# Reshaping a nanobody against a fungal SAM domain-containing protein

The target, a SAM domain-containing protein from Mycenaceae: MSSQSAARSISIAGKTIPVPVLTVEKFCTEYALGEEIQKLLEDAKFQSAGALLEVAEGDLEKAGFKLGQIAELKRALREFLAPELAK

The starting nanobody: QVQLQESGGGLVQAGGSLRLSCAASGRTSSIKMYGWFRKAPGKEREFVAAINNFIDIAYYADSVKGRFAFSRDNAKNTVYLQMNSLKPEDTAVYYCVASKSAYTVDDESEGVDYWGQGTQVTVSS

A model of the two together, with the target as the first chain:
């Protein structure tokens, strides 16, 4: 028996869509978010891209993200999930 | 603490279209997903569609995929279900739902925290 950490997933209508594990650093470099957004994510103690699905937009505003940075995060998350949604 | 009010239901001929609206009020800042379920006579309540409130990615039941389009407007307190190419099988009471979880809205309505009152859609042949 192997023990695995529970991966995040999206369950809709009985389908499970895995949320890939990706560190904040790799997420920011792979999706062109830049160093300022990476710093904000690290300062807010996000450890992975998937954790962003747990927060409300207002929480990001309170953490110091500006309107354009939030828009870029939304774009990056859509691109991050798109391959899994296509399968 | 969140109230959901549907509108836009009605009677339409097969092949026609309707747009349902759902207005959310109250403490909506905690909502991670909105969705639609429907209940037809003699059938169990079934999932229709869901949308993530942050990134606006929509998910659909196979039975409506390609015909229904789920969206949010810029106010973020109102969601819409555009229903095209309607069939008599789409006849049901449609419920707007909301979830504080980003990860589960499914066939058992697990993860649904708030339900609207429902709006009747009737598709005649």

The site spanned a strand carrying target Ile10 and Ile12, and helices carrying target Leu53, Glu54, Leu77 and Leu85. The nanobody's CDR2 loop reached both surfaces, helped by CDR1, CDR3 and framework Phe47. Numbering is sequential along each chain, not an antibody scheme, and all changes are in the nanobody.

Every structure and every gain, loss or tie here was computed, not measured.

## Phenylalanine 54 to leucine, aspartate 106 to asparagine

This candidate was predicted to bind about as strongly as the starting design, which remained the current lead. In CDR2, Phe54 had touched target Glu57, Leu60, Lys74 and Leu77. Leucine kept only Glu57, so the ring seemed dispensable. CDR3 position 106 stayed peripheral.

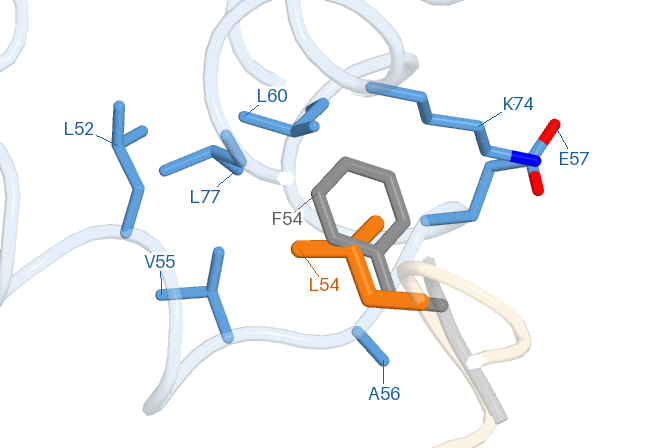
Phenylalanine 54 to leucine near target Glu57, Leu60 and Leu77, with the old side chain gray, the new orange and the target blue. Only one of the repeated predictions is pictured each time, with dashes for its possible hydrogen bonds; some don't hold up in repeat predictions, and the text doesn't count them.

## Tyrosine 103 to glutamine, aspartate 106 to asparagine

Against the current lead, predicted binding was equivalent, and neither change was kept. Tyr103 had rested against target Ser9, Ile10, Leu53 and Glu54. Glutamine hydrogen-bonded to target Glu54 and, through its backbone, Ser11, perhaps offsetting the lost packing.

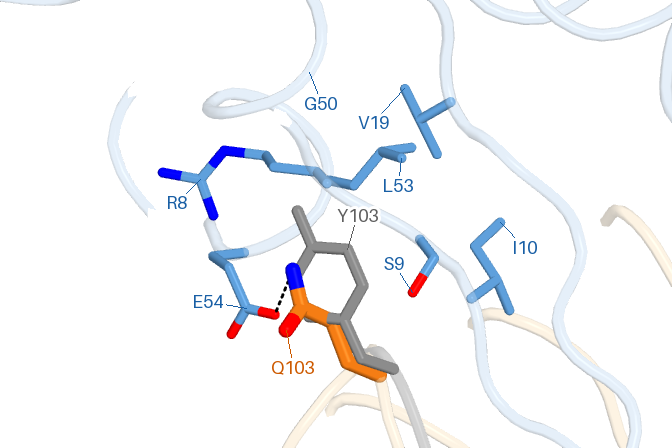
Tyrosine 103 to glutamine near target Ile10, Leu53 and Glu54.

## Aspartate 56 to proline, alanine 102 to proline

Our model suggested that these prolines hindered recognition, and it could not place the nanobody reliably. Asp56 had no stable partner, while Ala102 had touched target Leu53. Proline restricts the backbone and may have distorted either loop.

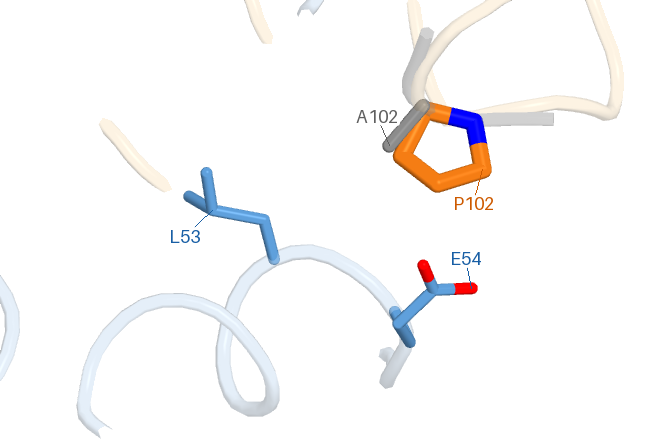
Alanine 102 to proline near target Leu53 and Glu54.

## Tyrosine 59 to phenylalanine, serine 99 to asparagine

This candidate was predicted to bind more strongly and became the current lead. Position 59, in CDR2, kept target Ile10, Ile12 and Ile17 but lost Leu85. Shedding a hydroxyl may suit that greasy patch, although the accompanying change at 99, without lasting contacts before or after, could also have contributed.

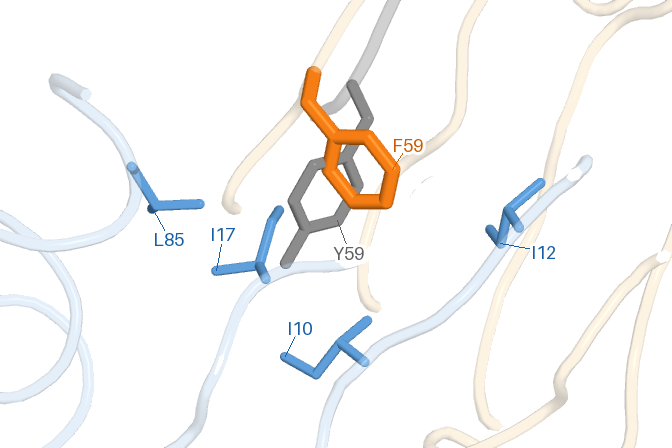
Tyrosine 59 to phenylalanine near target Ile10, Ile12, Ile17 and Leu85.

## Phenylalanine 54 to isoleucine, aspartate 106 to threonine

Predicted binding was weaker than the current lead's, with no dependable pose. Isoleucine branches nearer the backbone and may have fitted Phe54's place poorly. Threonine also replaced an aspartate that now hydrogen-bonded to the target's Ala13 backbone.

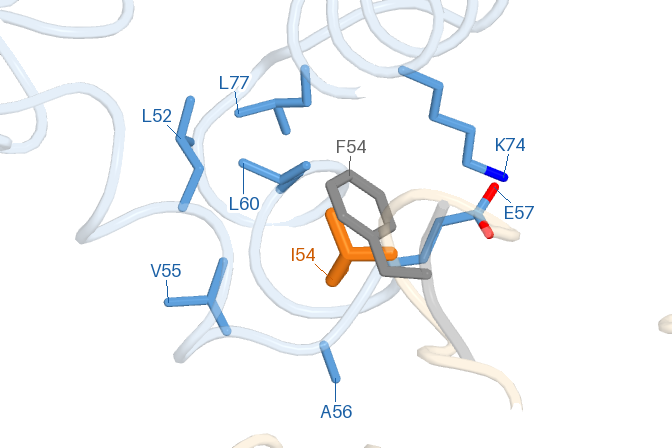
Phenylalanine 54 to isoleucine near target Glu57, Leu60 and Leu77.

## Methionine 33 to tyrosine, phenylalanine 59 to histidine

The model suggested poorer recognition and left the docking uncertain. Met33, in CDR1, and Phe59 had both touched target Ile12, a nonpolar neighbor that may not suit more polar replacements.

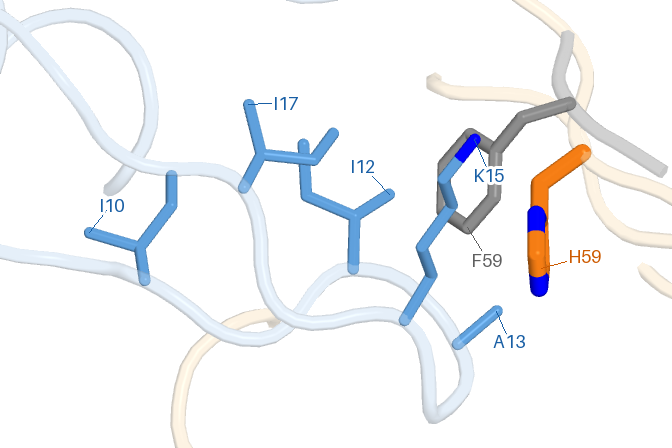
Phenylalanine 59 to histidine near target Ile10, Ile12 and Ile17.

## Methionine 33 to leucine, isoleucine 55 to methionine

This candidate was expected to bind less strongly, and its placement was unresolved. Met33 had met target Ile12, while Ile55 had touched target Lys74 and Leu77 and made a backbone hydrogen bond to Arg78. Both replacements were hydrophobic, so shape may have mattered.

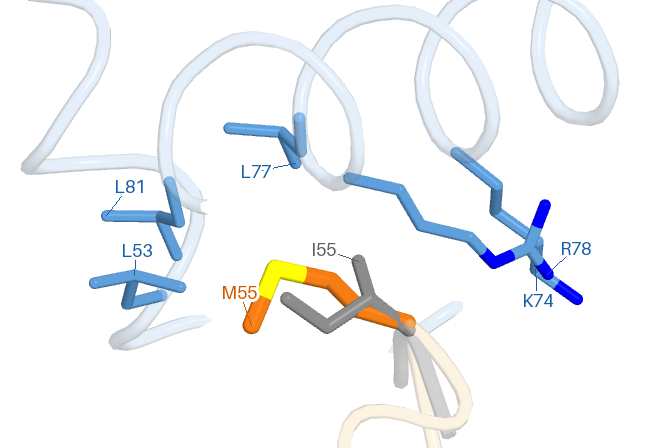
Isoleucine 55 to methionine near target Lys74, Leu77 and Arg78.

## Isoleucine 57 to tyrosine, phenylalanine 59 to methionine

Computed binding fell below the current lead's, without a trustworthy structure. Tyrosine may have crowded target Arg78 and Leu85, where Ile57 had sat, while methionine removed the flat ring from the target's isoleucine patch.

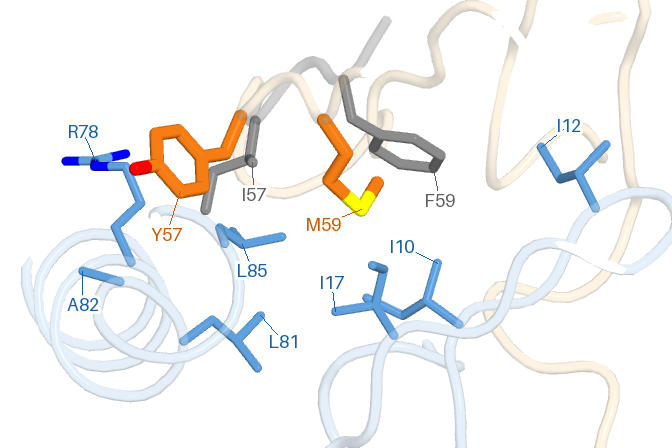
Isoleucine 57 to tyrosine and phenylalanine 59 to methionine near target Ile10, Ile17, Arg78 and Leu85.

## Isoleucine 55 to serine, phenylalanine 59 to serine

The model suggested that these serines greatly hindered recognition, and it found no convincing arrangement. Small polar side chains probably could not replace the hydrophobic packing on target Leu77 and the strand isoleucines.

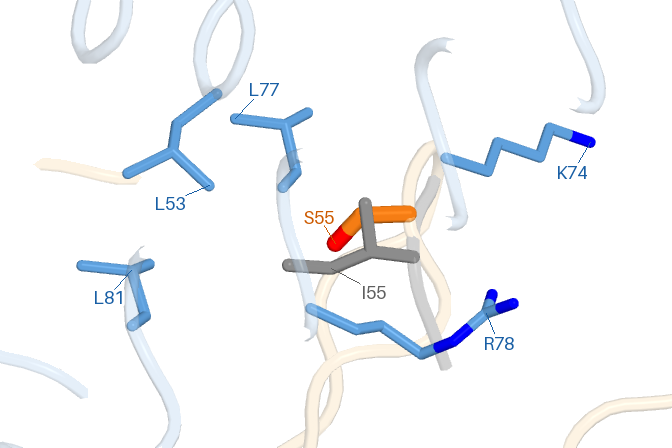
Isoleucine 55 to serine near target Lys74, Leu77 and Arg78.

## Isoleucine 55 to glutamate, tyrosine 103 to phenylalanine

This candidate was predicted to bind far less strongly, with its pose in doubt. Glutamate put charge at a position that had faced target Leu77. Phenylalanine removed the hydroxyl of Tyr103, which had hydrogen-bonded to the target's Gly50 backbone. Either could have mattered.

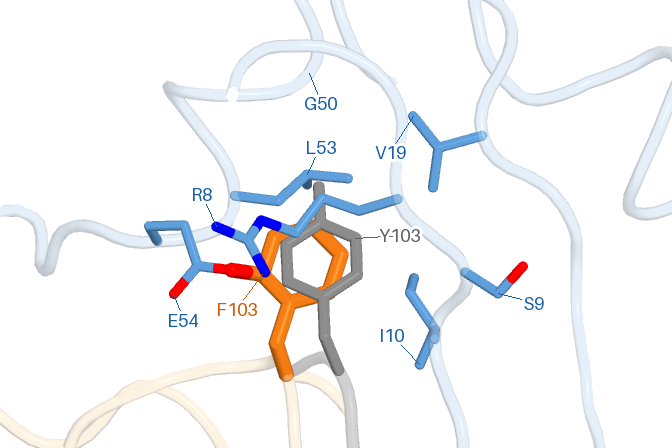
Tyrosine 103 to phenylalanine near target Ile10, Gly50 and Glu54.

## Alanine 50 to proline, alanine 102 to proline

Predicted binding was much weaker than the current lead's, and no reliable complex emerged. The alanines had only grazed target Ile12 and touched target Leu53, respectively, so backbone strain was a plausible cause.

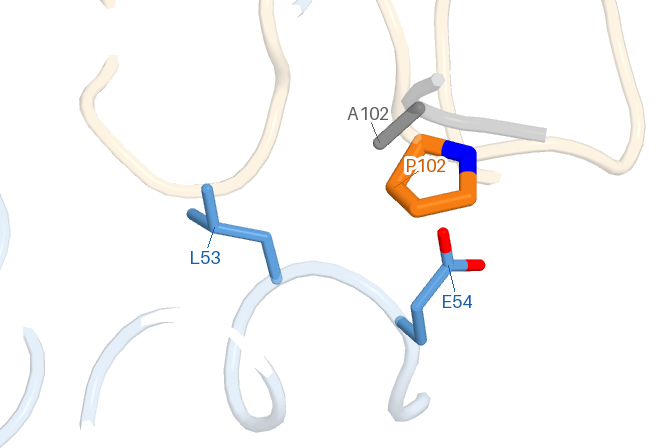
Alanine 102 to proline near target Leu53 and Glu54, with the variant laid onto the earlier design's pose.

## Phenylalanine 54 to glutamine, isoleucine 55 to tryptophan

The model suggested impaired recognition and could not settle on a pose. Both original residues had touched target Lys74 and Leu77. Glutamine's polarity or tryptophan's bulk may have disrupted that packing.

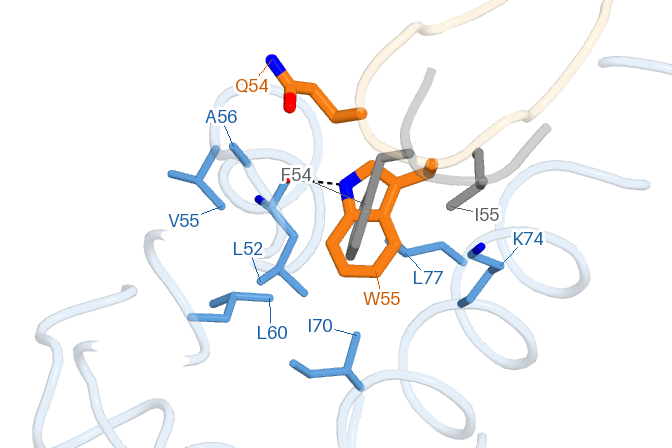
Phenylalanine 54 to glutamine and isoleucine 55 to tryptophan near target Leu60, Lys74 and Leu77.

## Asparagine 52 to isoleucine, phenylalanine 54 to leucine

This candidate was predicted to bind far more strongly and became the current lead. Asn52 had brushed target Leu53, and isoleucine lightly reached Ile10 and Leu81 too, plausibly suiting these nonpolar surroundings. Leu54 again kept only target Glu57, while nanobody Met33 gained target Ile10 and nanobody Phe37 gained Ile12. The earlier tie with Leu54 pointed toward Ile52, but that change was never tested alone.

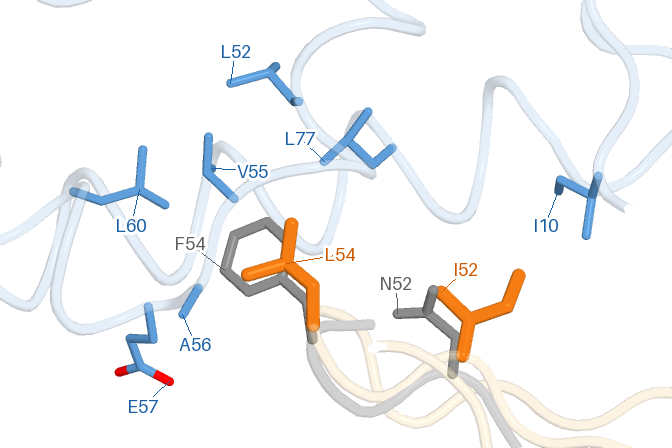
Asparagine 52 to isoleucine and phenylalanine 54 to leucine near target Ile10, Glu57 and Leu77.

## Isoleucine 52 to valine, threonine 104 to isoleucine

Against the current lead, computed binding was far weaker. The shorter valine lost Ile52's light contacts, and nanobody hydrogen bonds from Ile55 to target Arg78 and Ser101 to target Glu54 disappeared. Position 104 went from brushing target Ser11 to pairing with its backbone, apparently without compensating.

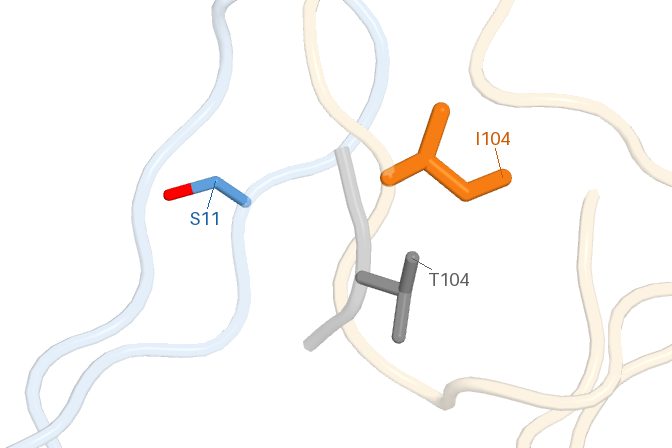
Threonine 104 to isoleucine near target Ser11, with the old binder laid onto the new pose.

## Leucine 54 to valine, alanine 102 to tyrosine

The model suggested much poorer recognition. Val54 added target Leu53 to its Glu57 contact, while Tyr102 exchanged alanine's backbone pairing with target Ser11 for a hydrogen bond to Leu53's backbone. The pose shifted, perhaps to accommodate the ring, and nanobody Met33 and Phe37 lost contacts with the strand.

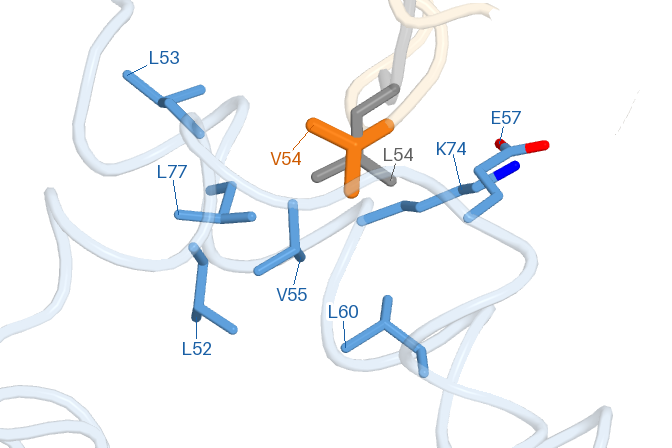
Leucine 54 to valine near target Leu53 and Glu57.

## Isoleucine 57 to serine, alanine 102 to valine

This candidate was predicted to bind more strongly and became the current lead. Val102 preserved the pairing with target Ser11, adding packing on Leu53 and Glu54 and a backbone hydrogen bond to Glu54. Ser57 loosened its hold on target Arg78 and Leu85, while nanobody Ile52 gained Leu85. Modest bulk at 102 may have helped, though neither change was isolated.

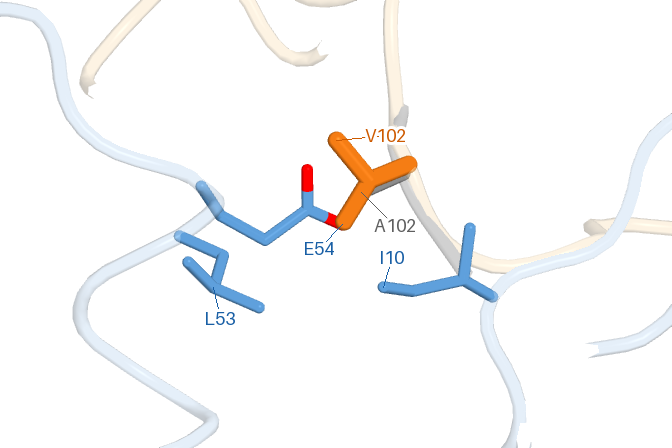
Alanine 102 to valine near target Ile10, Leu53 and Glu54.

## Alanine 50 to methionine, isoleucine 55 to methionine

Predicted binding was far weaker than the current lead's. Met50 reached target Ile10 and Ile17, and Met55 traded target Lys74 for Leu53 and Leu81. However, nanobody Phe59 lost target Ile10 and Ile52 lost Leu85, suggesting that the longer side chains displaced useful neighbors.

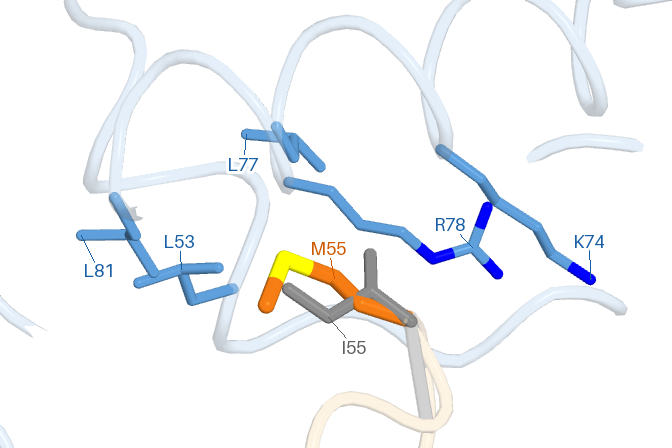
Isoleucine 55 to methionine near target Leu53, Leu77 and Leu81.

## Tyrosine 103 to phenylalanine, glutamate 110 to aspartate

The model suggested essentially unchanged recognition, so the current lead stayed. Phe103 lost the hydrogen bond to target Gly50 but still covered Arg8, Ser9, Ile10 and Glu54. Position 110 still only grazed target Ala13. The hydroxyl thus seemed optional, casting suspicion on Glu55 in the earlier Phe103 candidate.

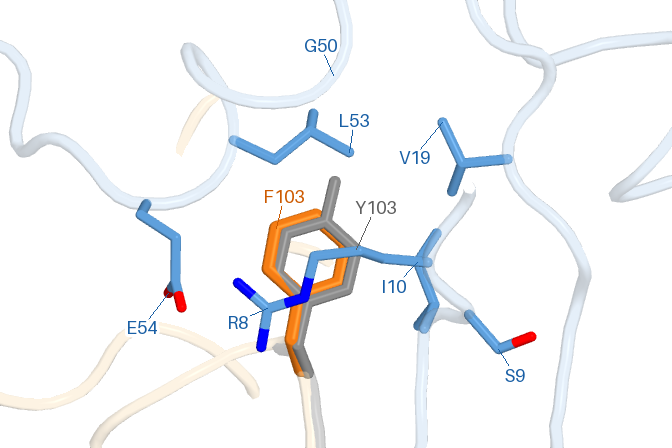
Tyrosine 103 to phenylalanine near target Arg8, Ile10 and Gly50.

## Leucine 54 to alanine, tyrosine 103 to threonine

This candidate was predicted to bind less strongly. Ala54 touched target Leu53 instead of Glu57. Thr103 hydrogen-bonded to target Glu54 but gave up tyrosine's broad packing. Glutamine had been tolerated there earlier, so threonine's shortness or the smaller residue at 54 may have been responsible.

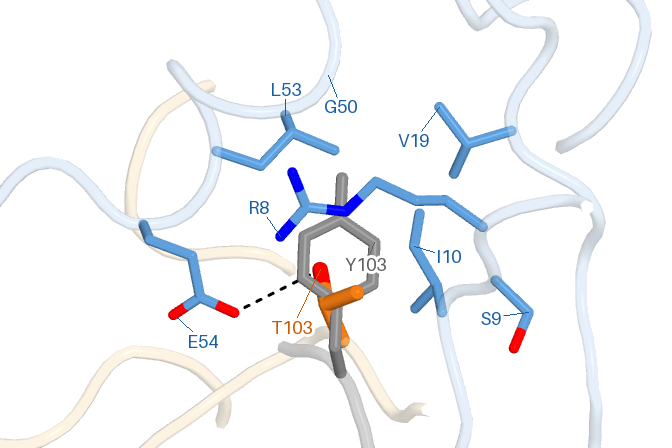
Tyrosine 103 to threonine near target Ile10, Gly50 and Glu54.

## The resulting design

The overall best carried Ile52, Leu54, Ser57, Phe59, Asn99 and Val102. It was predicted to bind far more strongly than the start, with a confidently modelled interface.

Its sequence: QVQLQESGGGLVQAGGSLRLSCAASGRTSSIKMYGWFRKAPGKEREFVAAIINLIDSAFYADSVKGRFAFSRDNAKNTVYLQMNSLKPEDTAVYYCVANKSVYTVDDESEGVDYWGQGTQVTVSS

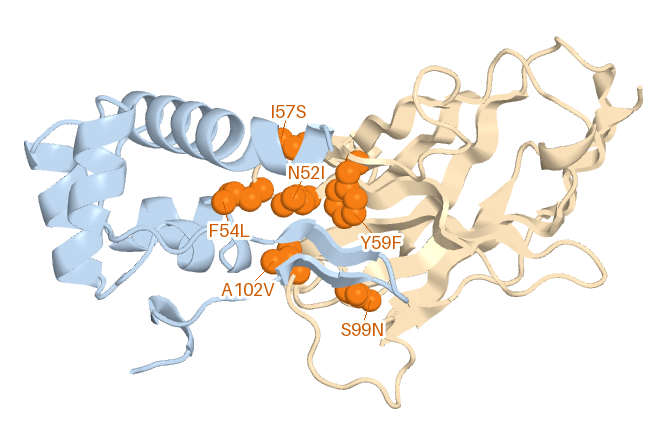
The whole final complex, target pale blue and nanobody pale orange, with side chains differing from the start as orange spheres.

## What this target wants

With changes made in pairs, these preferences are inferences. The predictions favored hydrophobic cover for the target's Ile10, Ile12 and Ile17, supplied by nanobody Met33, Phe47 and Phe59. Against the helices, they favored isoleucine at nanobody positions 52 and 55, accepted leucine or phenylalanine at 54, and allowed a small serine at 57.

In CDR3, they favored a compact valine at 102, its backbone paired with target Ser11 and its side chain beside target Leu53 and Glu54. Position 103 accepted either aromatic ring tried, or glutamine in the starting design.

The predictions argued against loop prolines, extra bulk at 50, tyrosine at 102, polar residues at 59 and every replacement tried for Ile55. They also argued against adding contacts that displace the packing of neighboring residues.